Reading side chains at the interface of a YgaC minibinder

The binder covers a patch of YgaC, an uncharacterized protein from Escherichia coli O6:H1, where a helix rich in charged residues lies beside strands bearing valines and tyrosines, with polar loops at the edge. Nothing here is measured in a laboratory: the structures and the effect of each change are computed predictions.

Target sequence: MYLRPDEVARVLEKVGFTVDVVTQKAYGYRRGENYVYVNREARMGRTALVIHPTLKERSSTLAEPASDIKTCDHYQQFPLYLAGERHEHYGIPHGFSSRVALERYLNGLFGEAS

Starting binder, 65 residues: MMTELEELRAELRTQQRITEAAKRNPARSPYKSPREKRRFMREMRRDIRALKREIAEEAAAEAAQ

Target residues are always labelled as such, and all others belong to the binder. Along the binder's first helix, Glu7 and Arg17 form salt bridges with target Arg99 and Glu13, respectively, while Ile18 rests against target Val22 and Tyr27. Pro30, in the connecting loop, meets target Thr23. Phe40, on the second helix, lies across target Val22, Thr23, Gln24 and Arg40. Each candidate is made from and compared with the best design so far, and its substitutions carry forward only if it ranks better.

The first candidate changes Met2 to Glu, Glu11 to His and Ser33 to Gly, and it ranks better. Glu2 forms a salt bridge with target Arg10, which methionine only grazed. His11 brushes target Asp6 and Arg10, and Gly33 has no lasting contact. Better charge matching may explain the gain, and all three substitutions carry forward.

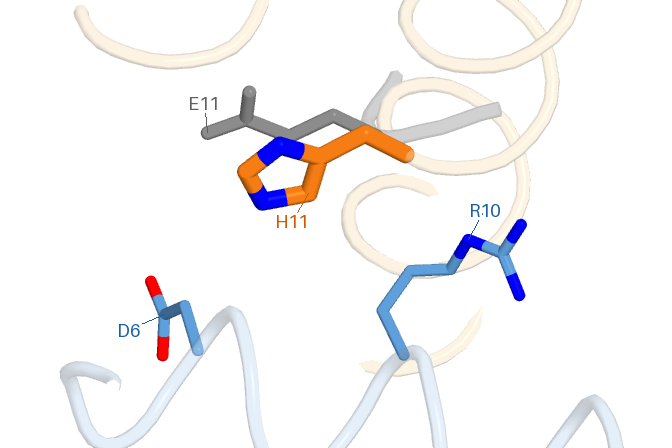
Glu11 to His, with the old side chain gray, the new one orange, and target Asp6 and Arg10 blue. Each close-up shows one of several predicted models, with close polar atoms joined by dashes; the discussion ignores those that don't recur across predictions.

Changing Glu7 to Ala, Thr14 to Val and Pro30 to Gly is predicted to be harmless. Position 7 loses its salt bridges with target Arg10 and Arg99, valine cannot keep threonine's hydrogen bond to target Glu13, and Gly30 hardly reaches target Thr23 and His74. Glu2 picks up target Arg99, perhaps compensating.

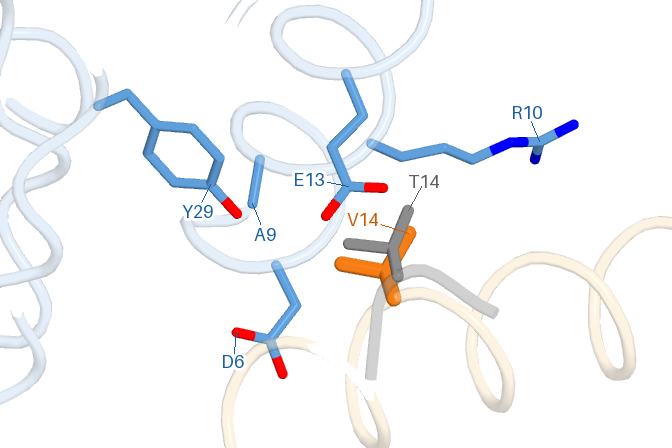
Thr14 to Val among target Ala9, Arg10 and Glu13.

With His11 to Glu and Ile18 to Tyr, predicted affinity is lower. Tyr18 keeps isoleucine's packing and adds hydrogen bonds to target Arg10 and Tyr29, but Thr14 loses contacts along the target helix, and Glu11 has no steady partner. New hydrogen bonds need not bring a net gain.

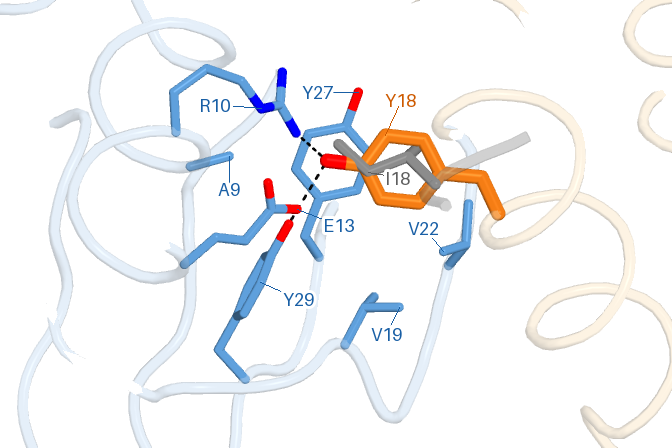
Ile18 to Tyr with target Arg10, Val19, Val22, Tyr27 and Tyr29.

A candidate combining Glu7 to Ala, Pro30 to Gly and Tyr31 to Ala ranks far worse, and the binder cannot be placed reliably. The first two substitutions were tolerated alongside Val14, so suspicion falls on removing the loop's Tyr31 ring from target Gln24, though that change is not isolated.

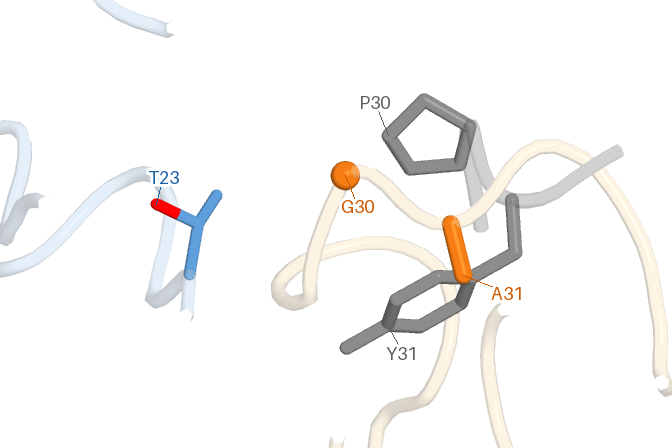
Pro30 to Gly and Tyr31 to Ala near target Thr23, with the old binder overlaid on the new pose.

For Ala10 to Tyr with Phe40 to Ser, the predicted effect is strongly negative, and no dependable arrangement emerges. Tyrosine may crowd target Arg10, where alanine fitted, while serine is probably too small to replace phenylalanine across target Val22, Gln24 and Arg40.

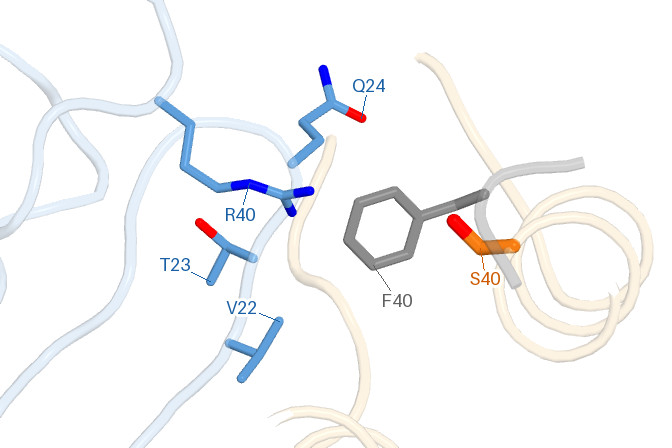
Phe40 to Ser beside target Val22, Thr23, Gln24 and Arg40.

Substituting Glu2 to Met and Glu7 to Arg is predicted to be very harmful, leaving the binder's position uncertain. Both glutamates paired with target Arg10, and Glu7 also with target Arg99. Neither acid now remains to cover for the other, and the new arginine may be repelled.

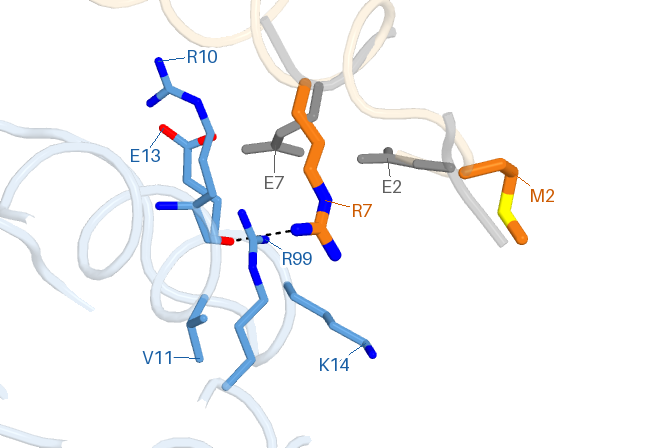
Glu7 to Arg and Glu2 to Met near target Arg10 and Arg99, with the old binder overlaid on the new pose.

After Glu7 to Ala, Thr14 to Ile and Arg39 to Ala, the design is predicted to bind more weakly. Glu2 again takes over target Arg99. Ile14 lacks the hydrogen bond to target Glu13, and Pro30 and Tyr31 lose their packing. Since valine was tolerated and Arg39 had no regular partner, isoleucine's extra bulk is a plausible cause.

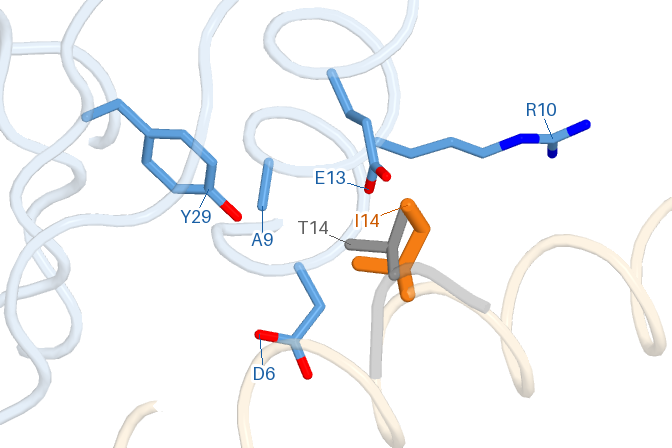
Thr14 to Ile among target Ala9, Arg10 and Glu13.

Glu7 to Ala, His11 to Gln and Thr14 to Val together leave predicted affinity about the same. Val14, close to threonine in shape, preserves the packing against target Ala9, Arg10 and Glu13. Gln11 gives up only faint contacts, and Glu2 reaches target Arg99 as position 7 releases it.

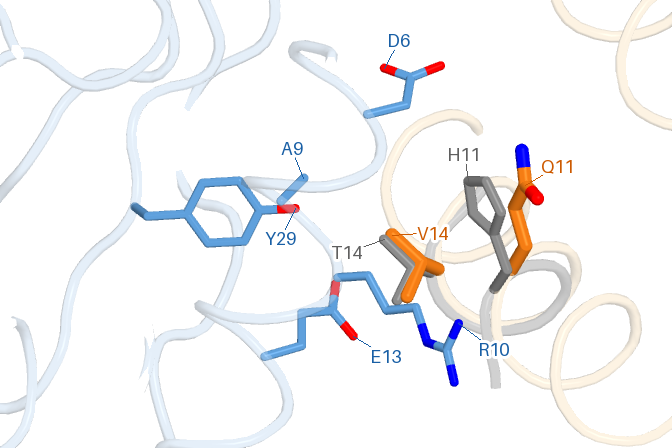
Thr14 to Val and His11 to Gln with target Asp6, Ala9, Arg10 and Glu13.

The candidate with Arg9 to Gln, Arg17 to Leu and Pro30 to Gly ranks much worse and has no trustworthy placement. It removes Arg17's salt bridge with target Glu13 and the proline lying against target Thr23 and His74, whereas Arg9 had no stable contact. A more flexible loop may be costly in this combination, although Gly30 was tolerated once.

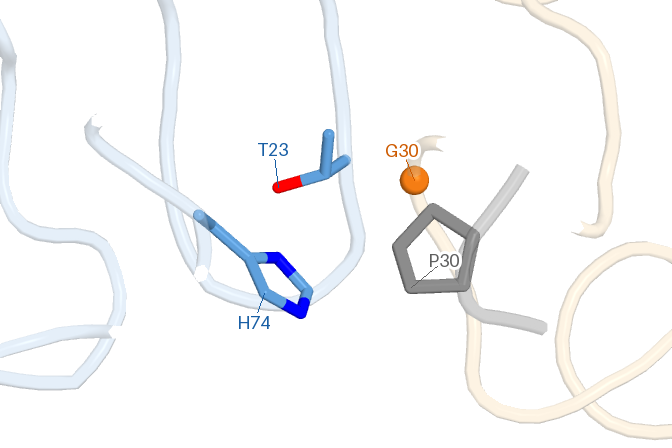
Pro30 to Gly beside target Thr23 and His74.

With Ile18 to Trp and Ala22 to Phe, predicted affinity is higher. Trp18 retains target Val22 and Tyr27, extends to target Asp6 and Ala9, and hydrogen bonds to target Tyr29. Its broad ring, which carries an NH donor, seems suited to spanning helix and strands. Phe22 sits on target Val22 as alanine did, and Arg28 gains a salt bridge with target Asp20, although Thr14 loses contacts. Both substitutions carry forward and share the credit.

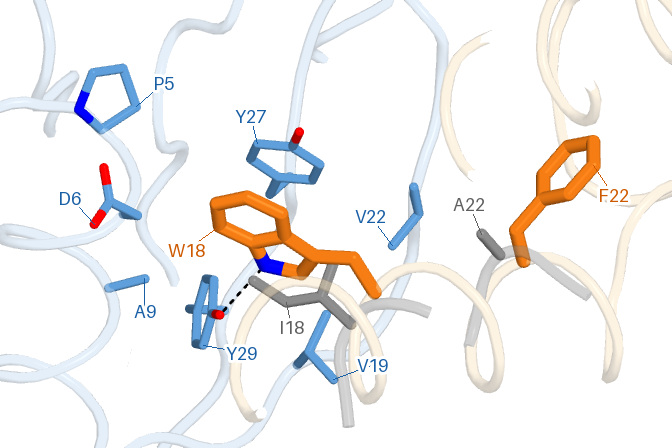
Ile18 to Trp and Ala22 to Phe with target Asp6, Ala9, Val22, Tyr27 and Tyr29.

The predicted effect of His11 to Tyr with Trp18 to Ile is negative. His11 had come to hydrogen bond with target Asp6, whereas tyrosine turns to target Arg10 and Arg99. Ile18 gives up the reach to target Asp6, Ala9 and Tyr29, and the binder shifts. Either substitution could be responsible.

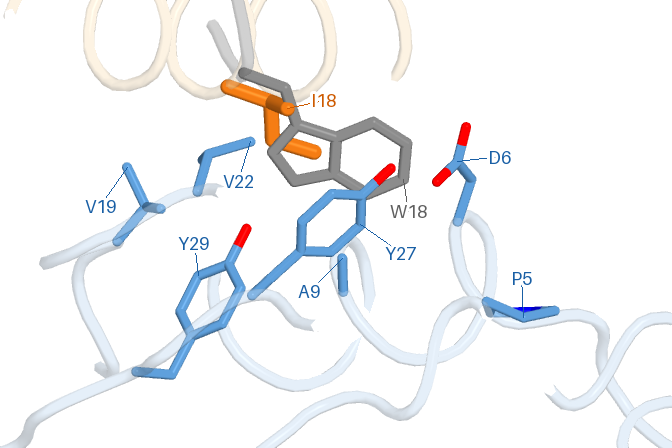
Trp18 to Ile with target Asp6, Ala9, Val22, Tyr27 and Tyr29.

Changing Phe22 to His and Phe40 to Tyr is predicted to be very harmful, with no clear binding arrangement. Both phenylalanines lay against target Val22. Their replacements are still aromatic but more polar, which may suit that greasy side chain poorly.

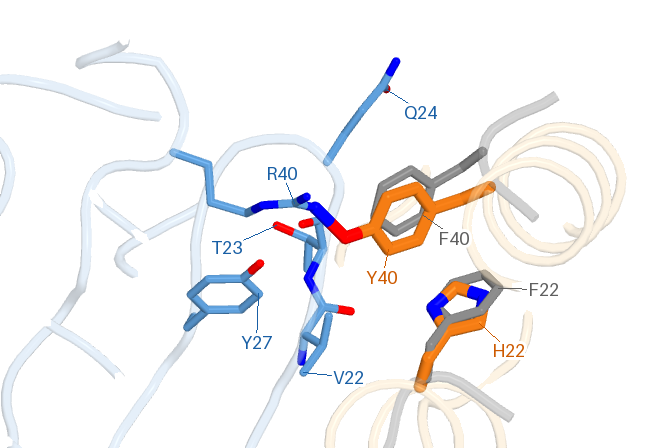
Phe40 to Tyr and Phe22 to His around target Val22, Thr23, Gln24 and Arg40.

A candidate carrying Arg17 to Leu, Arg39 to Ala and Glu57 to Arg is predicted to bind more tightly. Position 17 trades its salt bridge with target Glu13 for nonpolar contact with target Val19. Positions 39 and 57 hold no steady contact, but Glu43 now pairs with target Arg40, and Thr14 and the Ala10 backbone hydrogen bond to target Arg10. All three substitutions are kept. Leu17 and Ala39 each appeared in a poorer candidate, so a group's result is no verdict on its members.

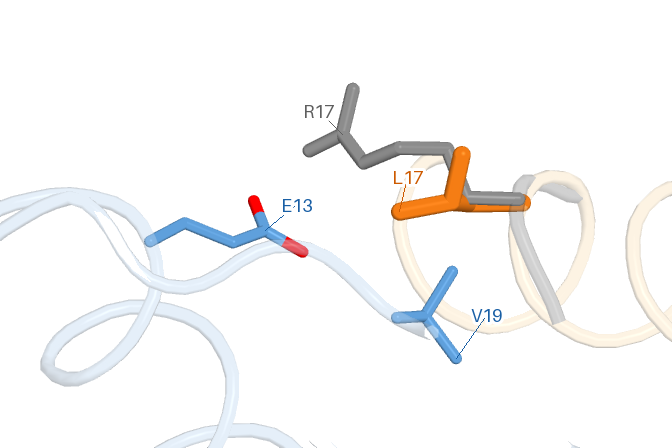
Arg17 to Leu near target Glu13 and Val19.

Predicted affinity is much lower after Ala10 to Gln, Trp18 to Tyr and Met44 to Val, and the complex is poorly defined. Ala10 sat against target Arg10, while Met44 only skimmed target Val22. Crowding at position 10, or a smaller ring failing to cover tryptophan's site, could explain the drop.

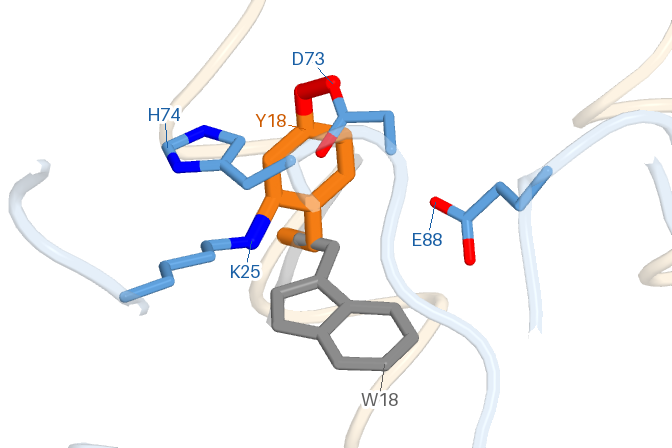
Trp18 to Tyr with target Lys25, Asp73, His74 and Glu88, the old binder overlaid on the new pose.

Glu7 to Tyr with Thr14 to Gln ranks far worse. Tyr7 forfeits the salt bridges with target Arg10 and Arg99 and merely grazes target Arg4 and Asp6. Gln14 hydrogen bonds to target Glu13 and Tyr29 instead of target Arg10. Glu2 also ends up near target Glu7, so repulsion may compound the lost charge pairing.

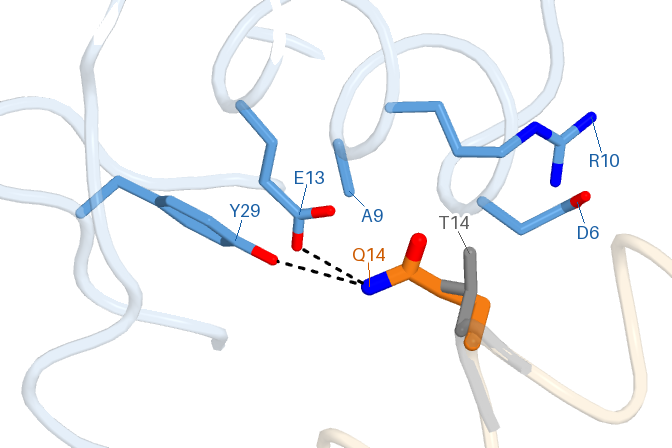
Thr14 to Gln among target Asp6, Arg10, Glu13 and Tyr29.

For Phe22 to Lys, Pro30 to Thr and Met44 to Tyr, the predicted effect is sharply negative, and the binder's location is unresolved. A charge replaces the ring on target Val22, a bulkier residue arrives near that same valine, and the rigid proline against target Thr23 and His74 disappears. Any of these could contribute.

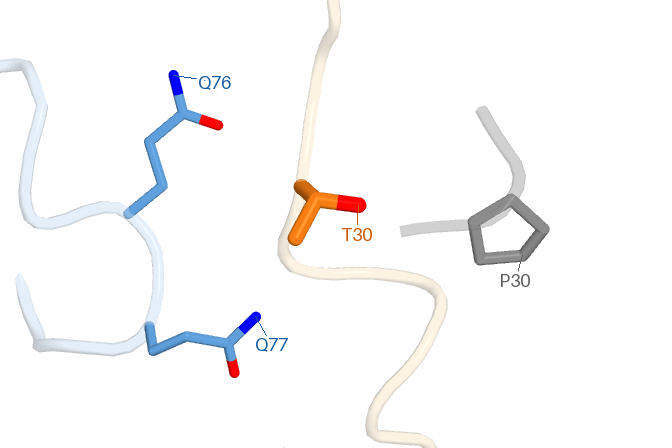
Pro30 to Thr near target Gln76 and Gln77, with the old binder overlaid on the new pose.

Changing Glu4 to Lys and Arg35 to Ala is predicted to be slightly helpful, and both carry forward. Neither helical position engages the target consistently, before or after. Target Arg10 regains its salt bridge with Glu2 but loses its hydrogen bonds to Ala10 and Thr14. The contacts do not clearly explain the small gain.

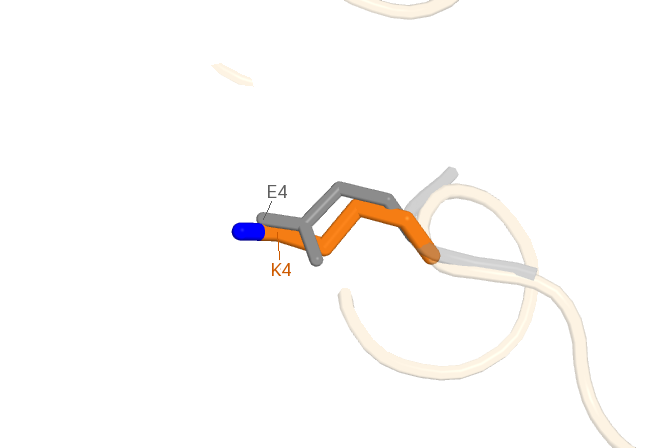
Glu4 to Lys, with no target residue near enough to draw.

With Glu2 to Met and Trp18 to Ile, the candidate is predicted to bind far more weakly and cannot be positioned with confidence. It removes Glu2's pairing with target Arg10 and Arg99, along with tryptophan's broad packing and its bond to target Tyr29. Both substitutions restore starting residues, suggesting that the design has come to depend on one or both replacements.

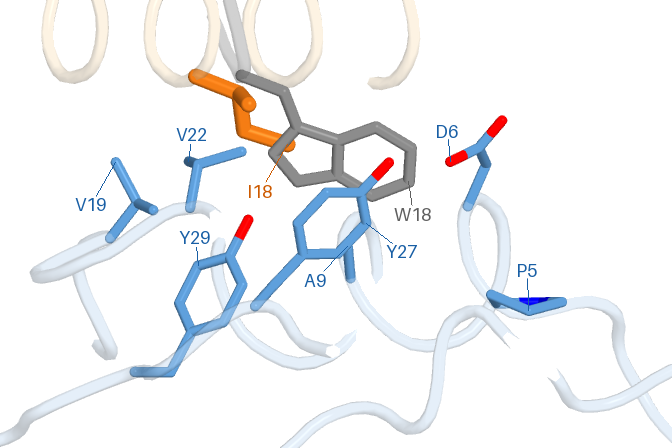
Trp18 to Ile with target Pro5, Asp6, Ala9, Val22, Tyr27 and Tyr29.

The combination of His11 to Ser, Trp18 to Phe and Asn25 to Tyr ranks much worse and yields no reliable complex. Phenylalanine cannot donate the hydrogen bond to target Tyr29, and serine may be too short to replace histidine at target Asp6. Asn25 only brushed target Asp20, but a tyrosine there may matter too.

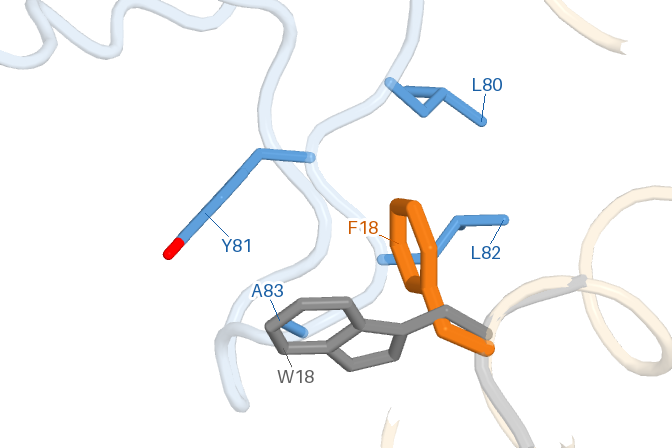
Trp18 to Phe with target Leu80, Tyr81, Leu82 and Ala83, the old binder overlaid on the new pose.

The best design overall is the candidate that adds Lys4 and Ala35 to the previously kept Glu2, His11, Leu17, Trp18, Phe22, Gly33, Ala39 and Arg57. It ranks far better than the start, and its interface is predicted with confidence.

Final sequence: METKLEELRAHLRTQQLWTEAFKRNPARSPYKGPAEKRAFMREMRRDIRALKREIAREAAAEAAQ

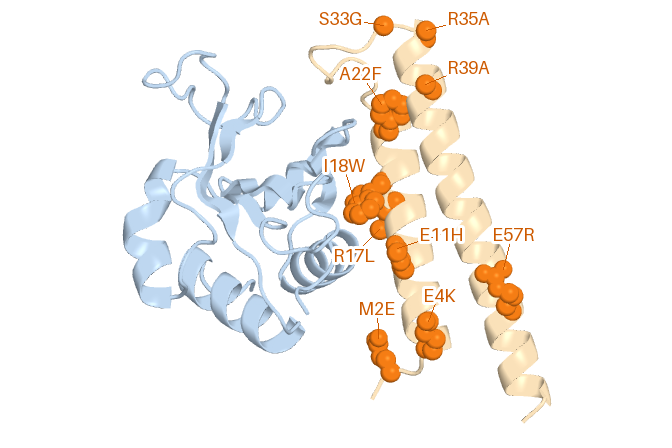
The whole final complex, with the target pale blue, the binder pale orange and side chains that differ from the start as orange spheres.

For this surface of YgaC, the predictions favor a nonpolar centre: Trp18 spanning helix and strands while hydrogen bonding to target Tyr29, Phe22 and Phe40 on target Val22, and Ala21 on target Val19. Along the target helix they favor compact residues at positions 10 and 14, histidine at 11 facing target Asp6, and acids at 2 and 7 facing target Arg10 and Arg99, though Glu7 can sometimes be spared while Glu2 remains. At the rim, Pro30 and Tyr31 lie against the loop around target His74, and Arg13, Arg28 and Glu43 complement target Glu13, Asp20 and Arg40, respectively.

Because every substitution comes in a group, advice on single positions remains an inference. With that caution, the predictions argue against removing both acids at 2 and 7, shrinking Trp18, making positions 22 and 40 more polar, enlarging positions 10 or 14, or stripping the loop of both its proline and its tyrosine.